A leucine on a strand of the target lay at the centre of this site, with several hydrophobic side chains of the binder gathered around it. The target was a DUF190 domain-containing protein from a Vulcanimicrobiota bacterium, possibly a single domain of it, and the partner was a 74-residue minibinder. All structures and binding effects here were inferred by computation, not observed.

Target: MTTHAQLMRVYLDEGDRFGDRPAYVALVERLRDAGVEGASVFKGIEGFGARRTVHAARVFDLSTDLPVVIEVIESREKIDAILPIVREVVAEGLVTLEELELLRLGSGARE

Starting binder: DKYKVVVDANGELFEFDDEEIKDNTFSVKLEAGDYDITVYVRVNGKEKAFSFEHVIDENSSRTIEFIPFARFER

Computed backbone of the complex, before any changes:
Amino acid sequence: MTTHAQLMRVYLDEGDRFGDRPAYVALVERLRDAGVEGASVFKGIEGFGARRTVHAARVFDLSTDLPVVIEVIESREKIDAILPIVREVVAEGLVTLEELELLRLGSGARE
Amino acid sequence: DKYKVVVDANGELFEFDDEEIKDNTFSVKLEAGDYDITVYVRVNGKEKAFSFEHVIDENSSRTIEFIPFARFER
């Protein structure tokens, strides 16, 4: 019985745009259109440590945009098929992929 | 004009340069545990950092594949 899946997390900024829409909104819509059954969107509320976070968070990042994480759990084949969509919508961000074993209860990864 | 990435997992550093990164993709193998991970991507003196928490337990893959999306890519 095959119970493996891929967990994809897409990290981007809330203020990132795709066309005239927020990139994270566009991404969720595009993923749904591609047959992804579920995507969870998590927005950072406030994490202050950022002040000393690599000045890579820079003056420009003081625009107060919060990080957004989109999580998708699908088969490896589906994840591979939707990665081009992510590349198209997300100009600057990070994707992580990892294999996970699905529990029959679905009570696995919360947060 | 170097492409360099550093992954900081609970203070342990994993470094990747142009020769180790293929198609903007690299992997890190970690022991089981709870991690605070920061990924630093540097190209042409410009750097971005991504920070997040990650948990690896006995039932999880110990390998995480990273794909940074940035204009650094090409």
């Amino acid at each position: 019985m095959t119970t493996h899946a891929q967990l994809m997390r897409v990290y981007l900024d809330e203020g990132d745009r795709f066309g005239d829409r927020p990139a994270y909104v566009a991404l969720v819509e595009r993923l749904r259109d591609a047959g992804v059954e579920g995507a969870s969107v998590f927005k950072g509320i406030e994490g202050f440590g950022a002040r000393r976070t690599v000045h890579a968070a820079r003056v420009f990042d003081l625009s107060t945009d919060l990080p957004v994480v989109i999580e998708v759990i699908e088969s490896r084949e589906k994840i591979d098929a939707i990665l081009p969509i992510v590349r198209e919508v997300v100009a600057e961000g990070l994707v992580t992929l990892e294999e996970l074993e699905l529990l029959r209860l679905g009570s696995g990864a919360r947060e | 004009d170097k492409y360099k990435v550093v992954v900081d997992a609970n203070g342990e550093l994993f470094e990747f340069d142009d020769e180790e990164i293929k198609d903007n993709t690299f992997s890190v193998k970690l022991e089981a545990g709870d991690y605070d991970i920061t990924v630093y991507v540097r190209v042409n003196g410009k750097e971005k950092a991504f920070s997040f928490e990650h948990v690896i337990d006995e039932n999880s893959s110990r390998t995480i594949e990273f794909i940074p999306f940035a204009r650094f890519e090409r």

That leucine, Leu94, was contacted by binder Val39, Phe50, Phe66 and Pro68. The binder's sixth strand paired with target Gly93, Val95 and Leu97 through backbone hydrogen bonds. Each mutant was compared with the reference, the best design so far.

## Mutant 1

With Asp23→Ala in a loop and Ala49→Asn in strand 5, predicted affinity was lower. The old residues had only grazed target Arg87 and Ala56, respectively, which hardly explains why the mutant had no reliable pose.

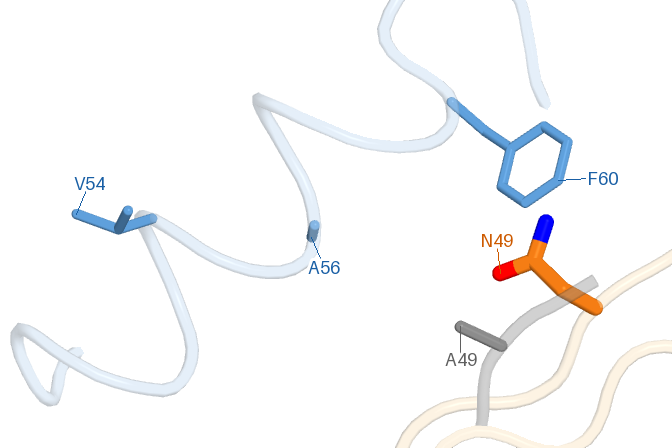
Ala49→Asn near target Val54, Ala56 and Phe60, with the old side chain gray, the new one orange and target residues blue. Dashes in these pictures mark polar contacts in a single prediction; the text goes by what most predictions agree on, which may be fewer bonds.

## Mutant 2

Phe50→Thr, Ser60→Arg, Thr63→Trp and Arg71→Trp were together predicted to impair binding severely. No dependable pose emerged. Only Phe50, in strand 5, had been firmly engaged, against target Gly93 and Leu94, so losing its ring was a plausible cause.

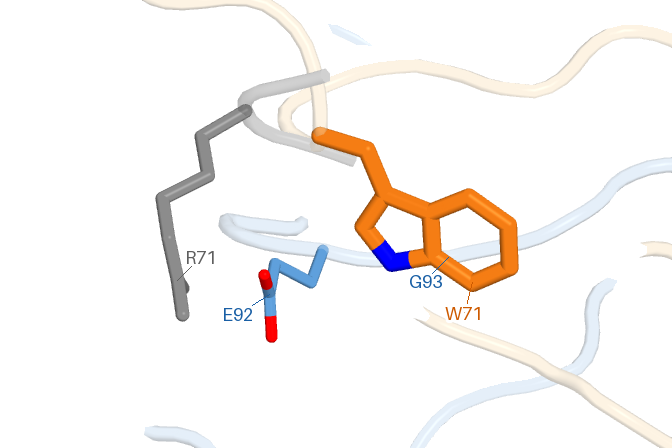
Arg71→Trp with target Glu92 and Gly93.

## Mutant 3

Glu47→His, Phe50→Asn, Glu65→Ile and Glu73→Arg were computed to be highly unfavorable, leaving the pose uncertain. Binder Glu65 had bonded to target Leu97 through its backbone, and the other glutamates lacked steady contacts. Suspicion again fell on a small polar residue replacing Phe50.

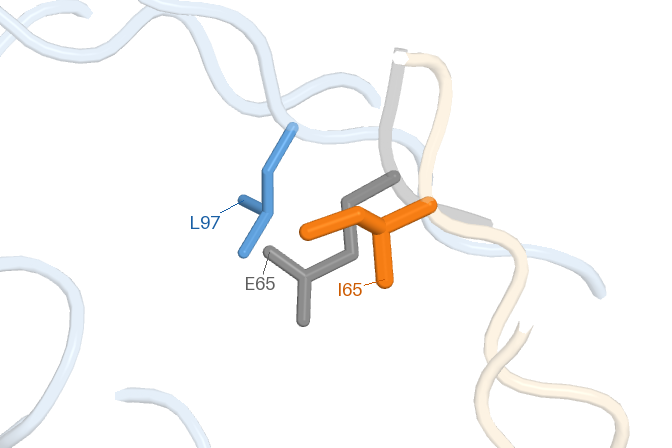
Glu65→Ile beside target Leu97, with the mutant laid onto the earlier pose.

## Mutant 4

After His54→Glu, Ile67→Trp, Phe69→Trp and Arg71→Lys, the modelled interface deteriorated sharply. The binder could not be placed with confidence. His54 had hydrogen-bonded to target Arg9 and Glu98, while Ile67 and Phe69 fitted between the target's strand and helix. Tryptophans may have been too bulky there.

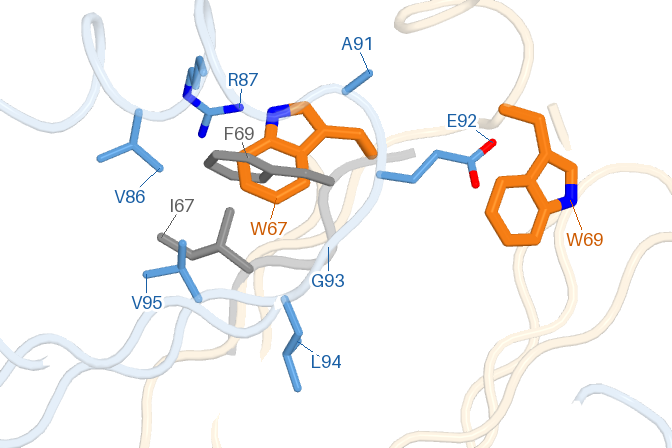
Ile67→Trp and Phe69→Trp, laid onto the earlier pose, with target Val86, Arg87 and Ala91 through Val95.

## Mutant 5

Ser51→Ala in strand 5 and Phe69→Leu in strand 6 were predicted to improve binding. Leu69 gave up the ring's contacts with target Val86 and Arg87 but kept Val90, Gly93 and Val95, and binder Ile67 now reached target Leu97. Ala51 merely brushed target Glu46. The smaller leucine perhaps let the strands settle together, though neither replacement was tested alone. This became the reference.

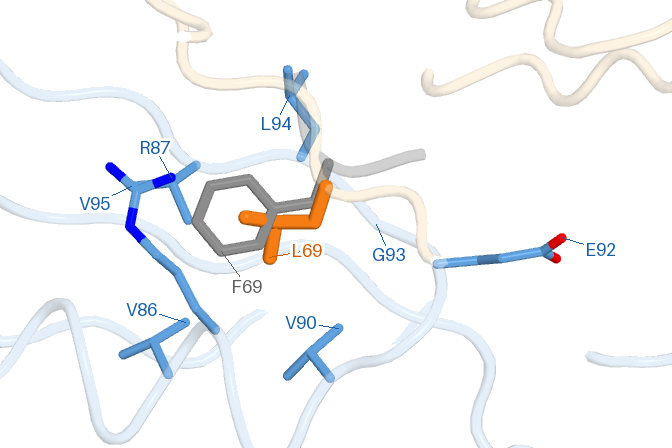
Phe69→Leu among target Val86, Arg87, Val90, Gly93 and Val95.

## Mutant 6

Ala49→Val left predicted affinity essentially unchanged. Neither side chain made lasting contact from this strand 5 position, and alanine stayed.

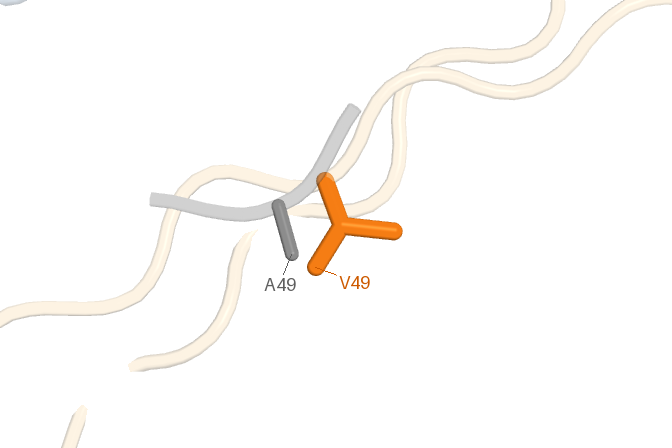
Ala49→Val, with no target residue near enough to draw.

## Mutant 7

For Lys48→Tyr and Glu65→Asp, predicted affinity was much lower. From strand 5, Lys48 had formed salt bridges with target Asp13, Asp16 and Glu92; the uncharged tyrosine only skimmed target Phe60. The shorter Asp65 kept its backbone bond but lost a salt bridge to target Arg76. Leaving the acidic cluster without its partner seemed especially costly.

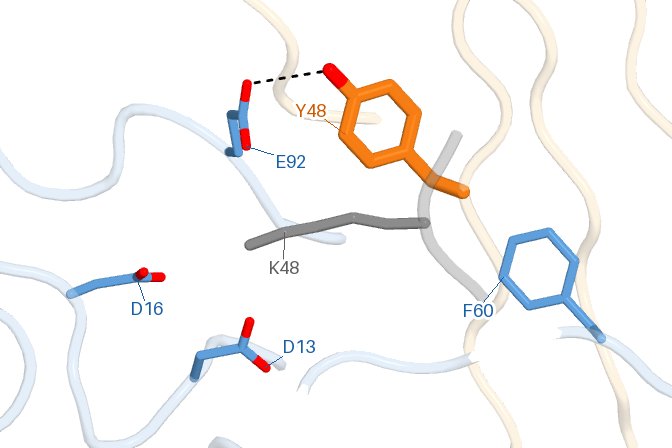
Lys48→Tyr with target Asp13, Asp16, Phe60 and Glu92.

## Mutant 8

Combining Ala51→Ser, His54→Tyr, Arg62→Lys and Leu69→Ala made the modelled interface deteriorate. Ala69 held on to target Gly93 but fell short of Val90 and Val95, and Tyr54 kept the hydrogen bond to target Glu98 but not Arg9. These losses apparently outweighed a new salt bridge from Lys62 to Glu98.

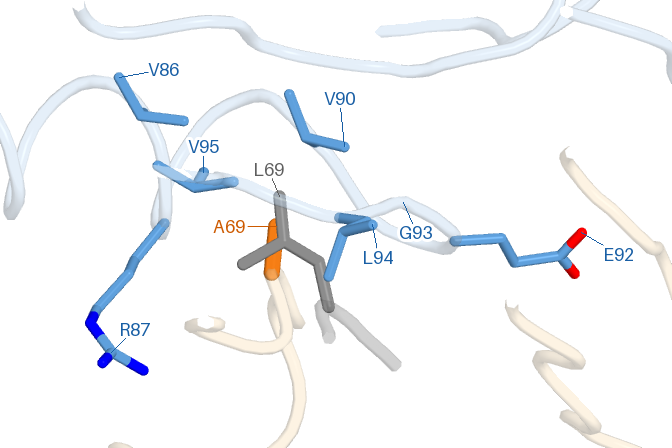
Leu69→Ala among target Val86, Val90, Gly93 and Val95.

## Mutant 9

Ala70→Met, in strand 6, was computed to be favorable. Alanine had scarcely reached target Ala91, whereas methionine lay against Glu92, probably covering its aliphatic portion. Met70 joined the reference.

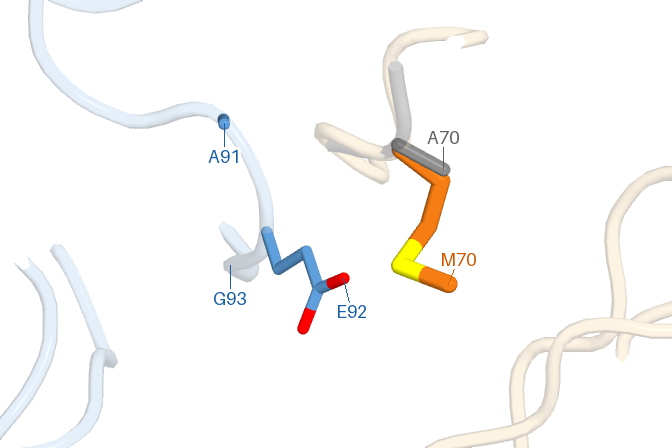
Ala70→Met beside target Ala91, Glu92 and Gly93.

## Mutant 10

Asp1→Gly and Glu65→Lys made little difference to predicted binding and were not kept. Binder position 1 had no steady contact. Lys65 preserved the backbone bond and packing with target Leu97 while losing the Arg76 salt bridge, suggesting that this bridge was dispensable.

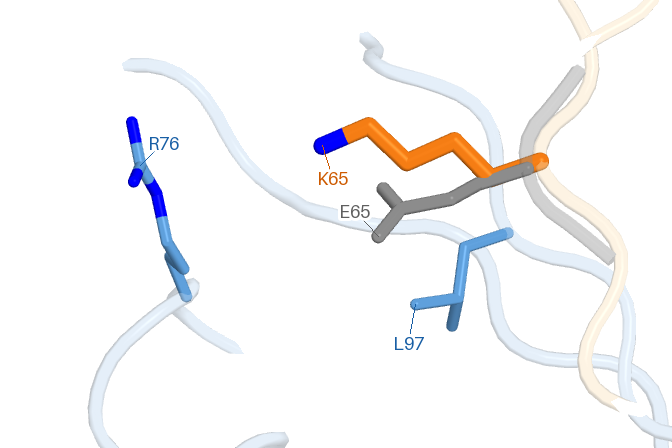
Glu65→Lys with target Arg76 and Leu97.

## Mutant 11

Under Phe52→Met, Arg62→Val, Ile64→Val and Arg71→Ile, the modelled interface deteriorated greatly. The pose shifted. In the loop after strand 6, Arg71 had hydrogen-bonded to the backbone of target Arg87 and Glu88 in the helix, which isoleucine's side chain cannot do. Val64 loosened the packing on target Thr96, while Met52 still met Tyr11. The blame could not be apportioned.

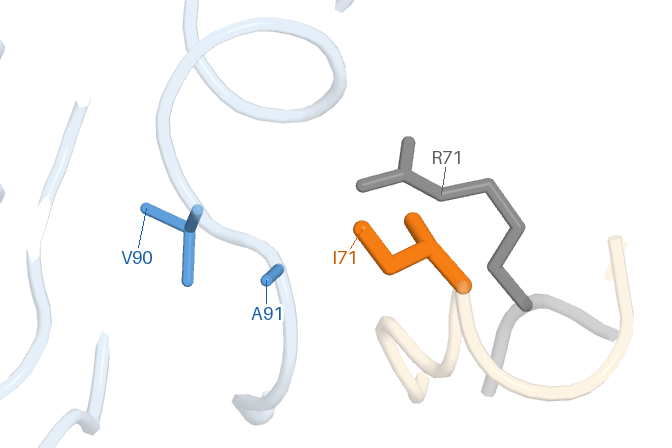
Arg71→Ile near target Val90 and Ala91, with the old binder laid onto the new pose.

## Mutant 12

Phe72→Asn was computed to be neutral. This loop position engaged the target with neither side chain, and the reference stood.

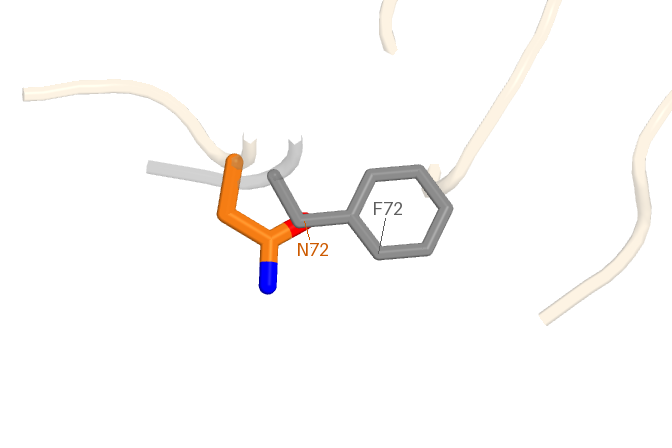
Phe72→Asn, with no target residue within drawing range.

## Mutant 13

With Asn24→Asp, Arg62→Lys, Glu65→Lys and Glu73→Met, the modelled interface improved. Loop residue Asp24 gained a salt bridge to target Arg87. In strand 6, where Arg62 had only grazed target Glu99, Lys62 bonded to its backbone and paired with Glu98. These gains presumably outweighed placing Lys65 near the like charge of target Arg76 and losing a bridge from binder Lys46 to target Glu92. Met73 made no steady contact. All four entered the reference.

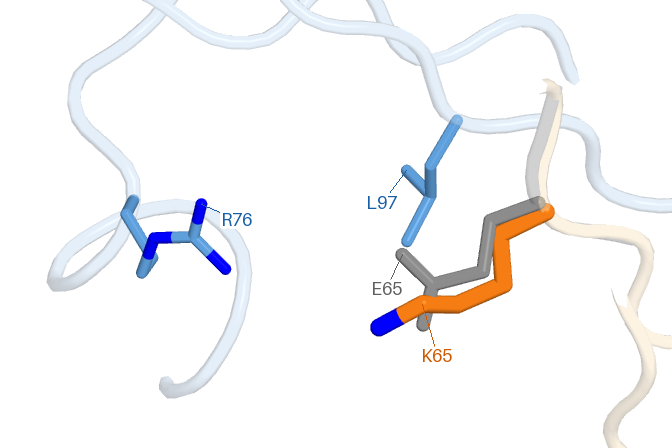
Glu65→Lys alongside target Arg76 and Leu97.

## Mutant 14

Predicted affinity held level with Ala32→Ser, which was not adopted. This loop position had no stable target contact either way, although elsewhere binder Phe52 slipped off target Leu94.

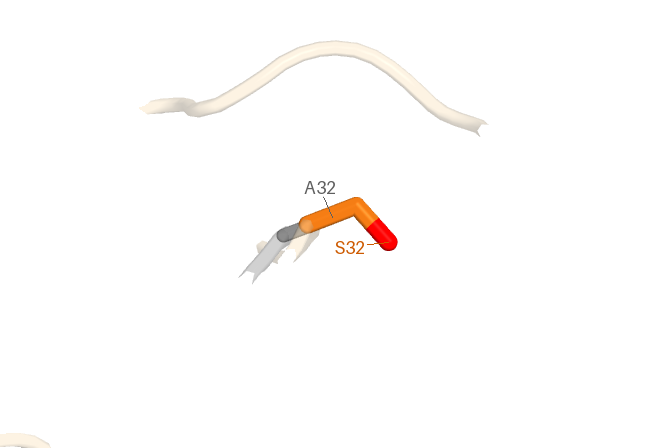
Ala32→Ser, with no target residue close enough to show.

## Mutant 15

Phe52→Ser was predicted to impair binding. From strand 5, the ring had rested on target Tyr11 and Leu94; serine reached only Tyr11. Since the Leu94 contact had also lapsed harmlessly in the previous mutant, the cost more likely reflected losing the ring's broad hydrophobic surface.

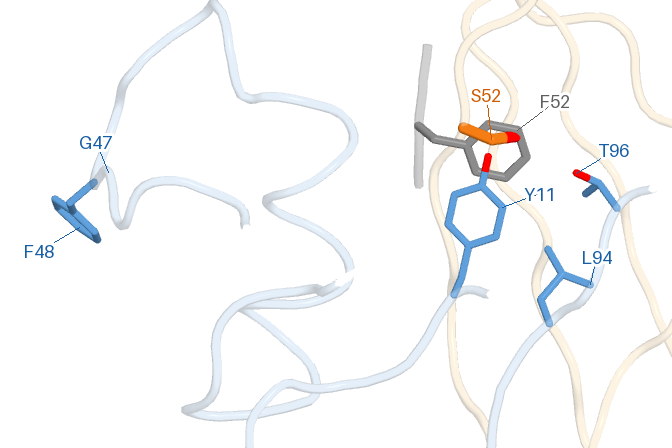
Phe52→Ser with target Tyr11, Phe48, Leu94 and Thr96.

## Mutant 16

Asp24→Ser, Asp36→Thr, Lys48→Glu and Phe66→Met gave far lower predicted affinity. Ser24 lost the bridge to target Arg87, and Glu48 abandoned target Asp13 and Glu92, as expected of like charges. Met66 failed to reproduce the ring's packing on target Leu94 and Thr96, and binder Val39 also left Leu94. Any of these losses could have contributed.

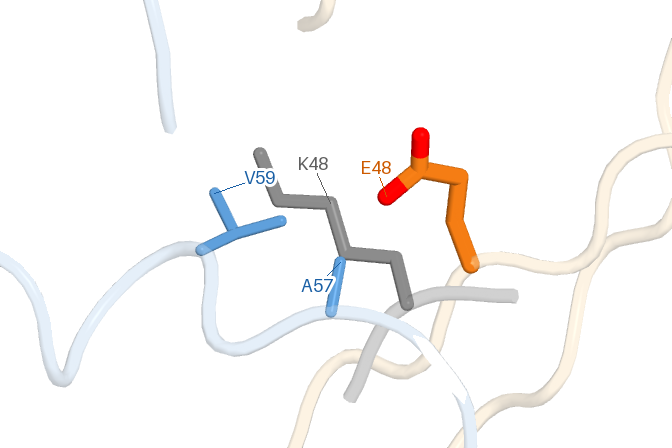
Lys48→Glu near target Ala57 and Val59, with the old binder laid onto the new pose.

## Mutant 17

Val41→Ile in strand 4 and Glu53→Pro in strand 5 left the modelled interface about as good as before. Ile41, like valine, made no steady contact. Pro53 gained packing on target Phe48, perhaps offset by binder Pro68 leaving target Leu94. Neither replacement was kept.

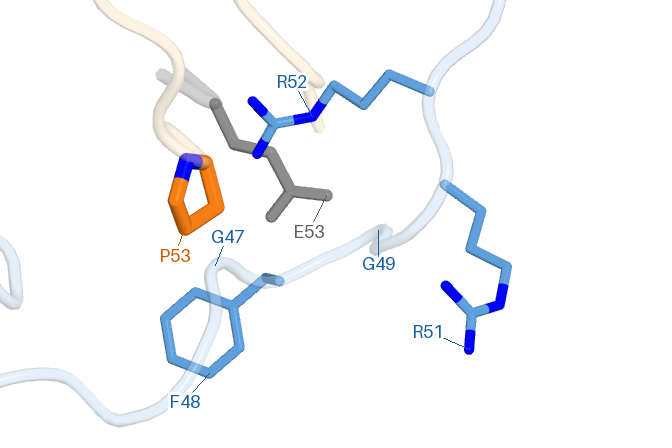
Glu53→Pro with target Gly47, Phe48, Gly49, Arg51 and Arg52.

## What the target wants

Mutant 13 was the best design overall, with a confidently modelled interface and predicted binding far better than at the start. It carried Asn24→Asp, Ser51→Ala, Arg62→Lys, Glu65→Lys, Phe69→Leu, Ala70→Met and Glu73→Met.

Final binder: DKYKVVVDANGELFEFDDEEIKDDTFSVKLEAGDYDITVYVRVNGKEKAFAFEHVIDENSSKTIKFIPLMRFMR

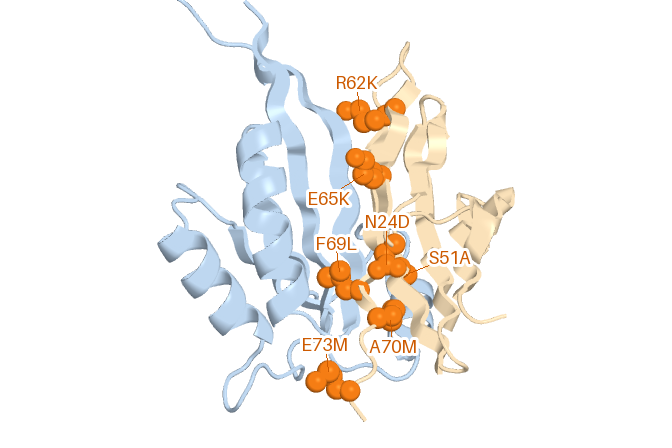
The final complex, with the target pale blue, the binder pale orange and side chains that differ from the start as orange spheres.

The predictions favored a binder strand paired with target Gly93, Val95 and Leu97, backed by hydrophobic cover over Leu94 and Tyr11 from binder Val39, Phe50, Phe52, Phe66 and Pro68. Medium-sized aliphatic residues suited binder positions 67 and 69, and methionine beat alanine at 70.

Around that core, they favored binder Lys48 facing target Asp13 and Glu92, Lys62 at Glu98, Asp24 at Arg87, His54 between Arg9 and Glu98, and Arg71 bonding to the helix backbone. These preferences came from combined replacements and were less certain than those at 52 and 70. Position 65 tolerated either charge.

The predictions argued against serine at binder position 52 and, with the same caveat about combinations, against small polar residues at 50, tryptophan at 67 or 69, alanine at 69, and removing the positive charge at 48.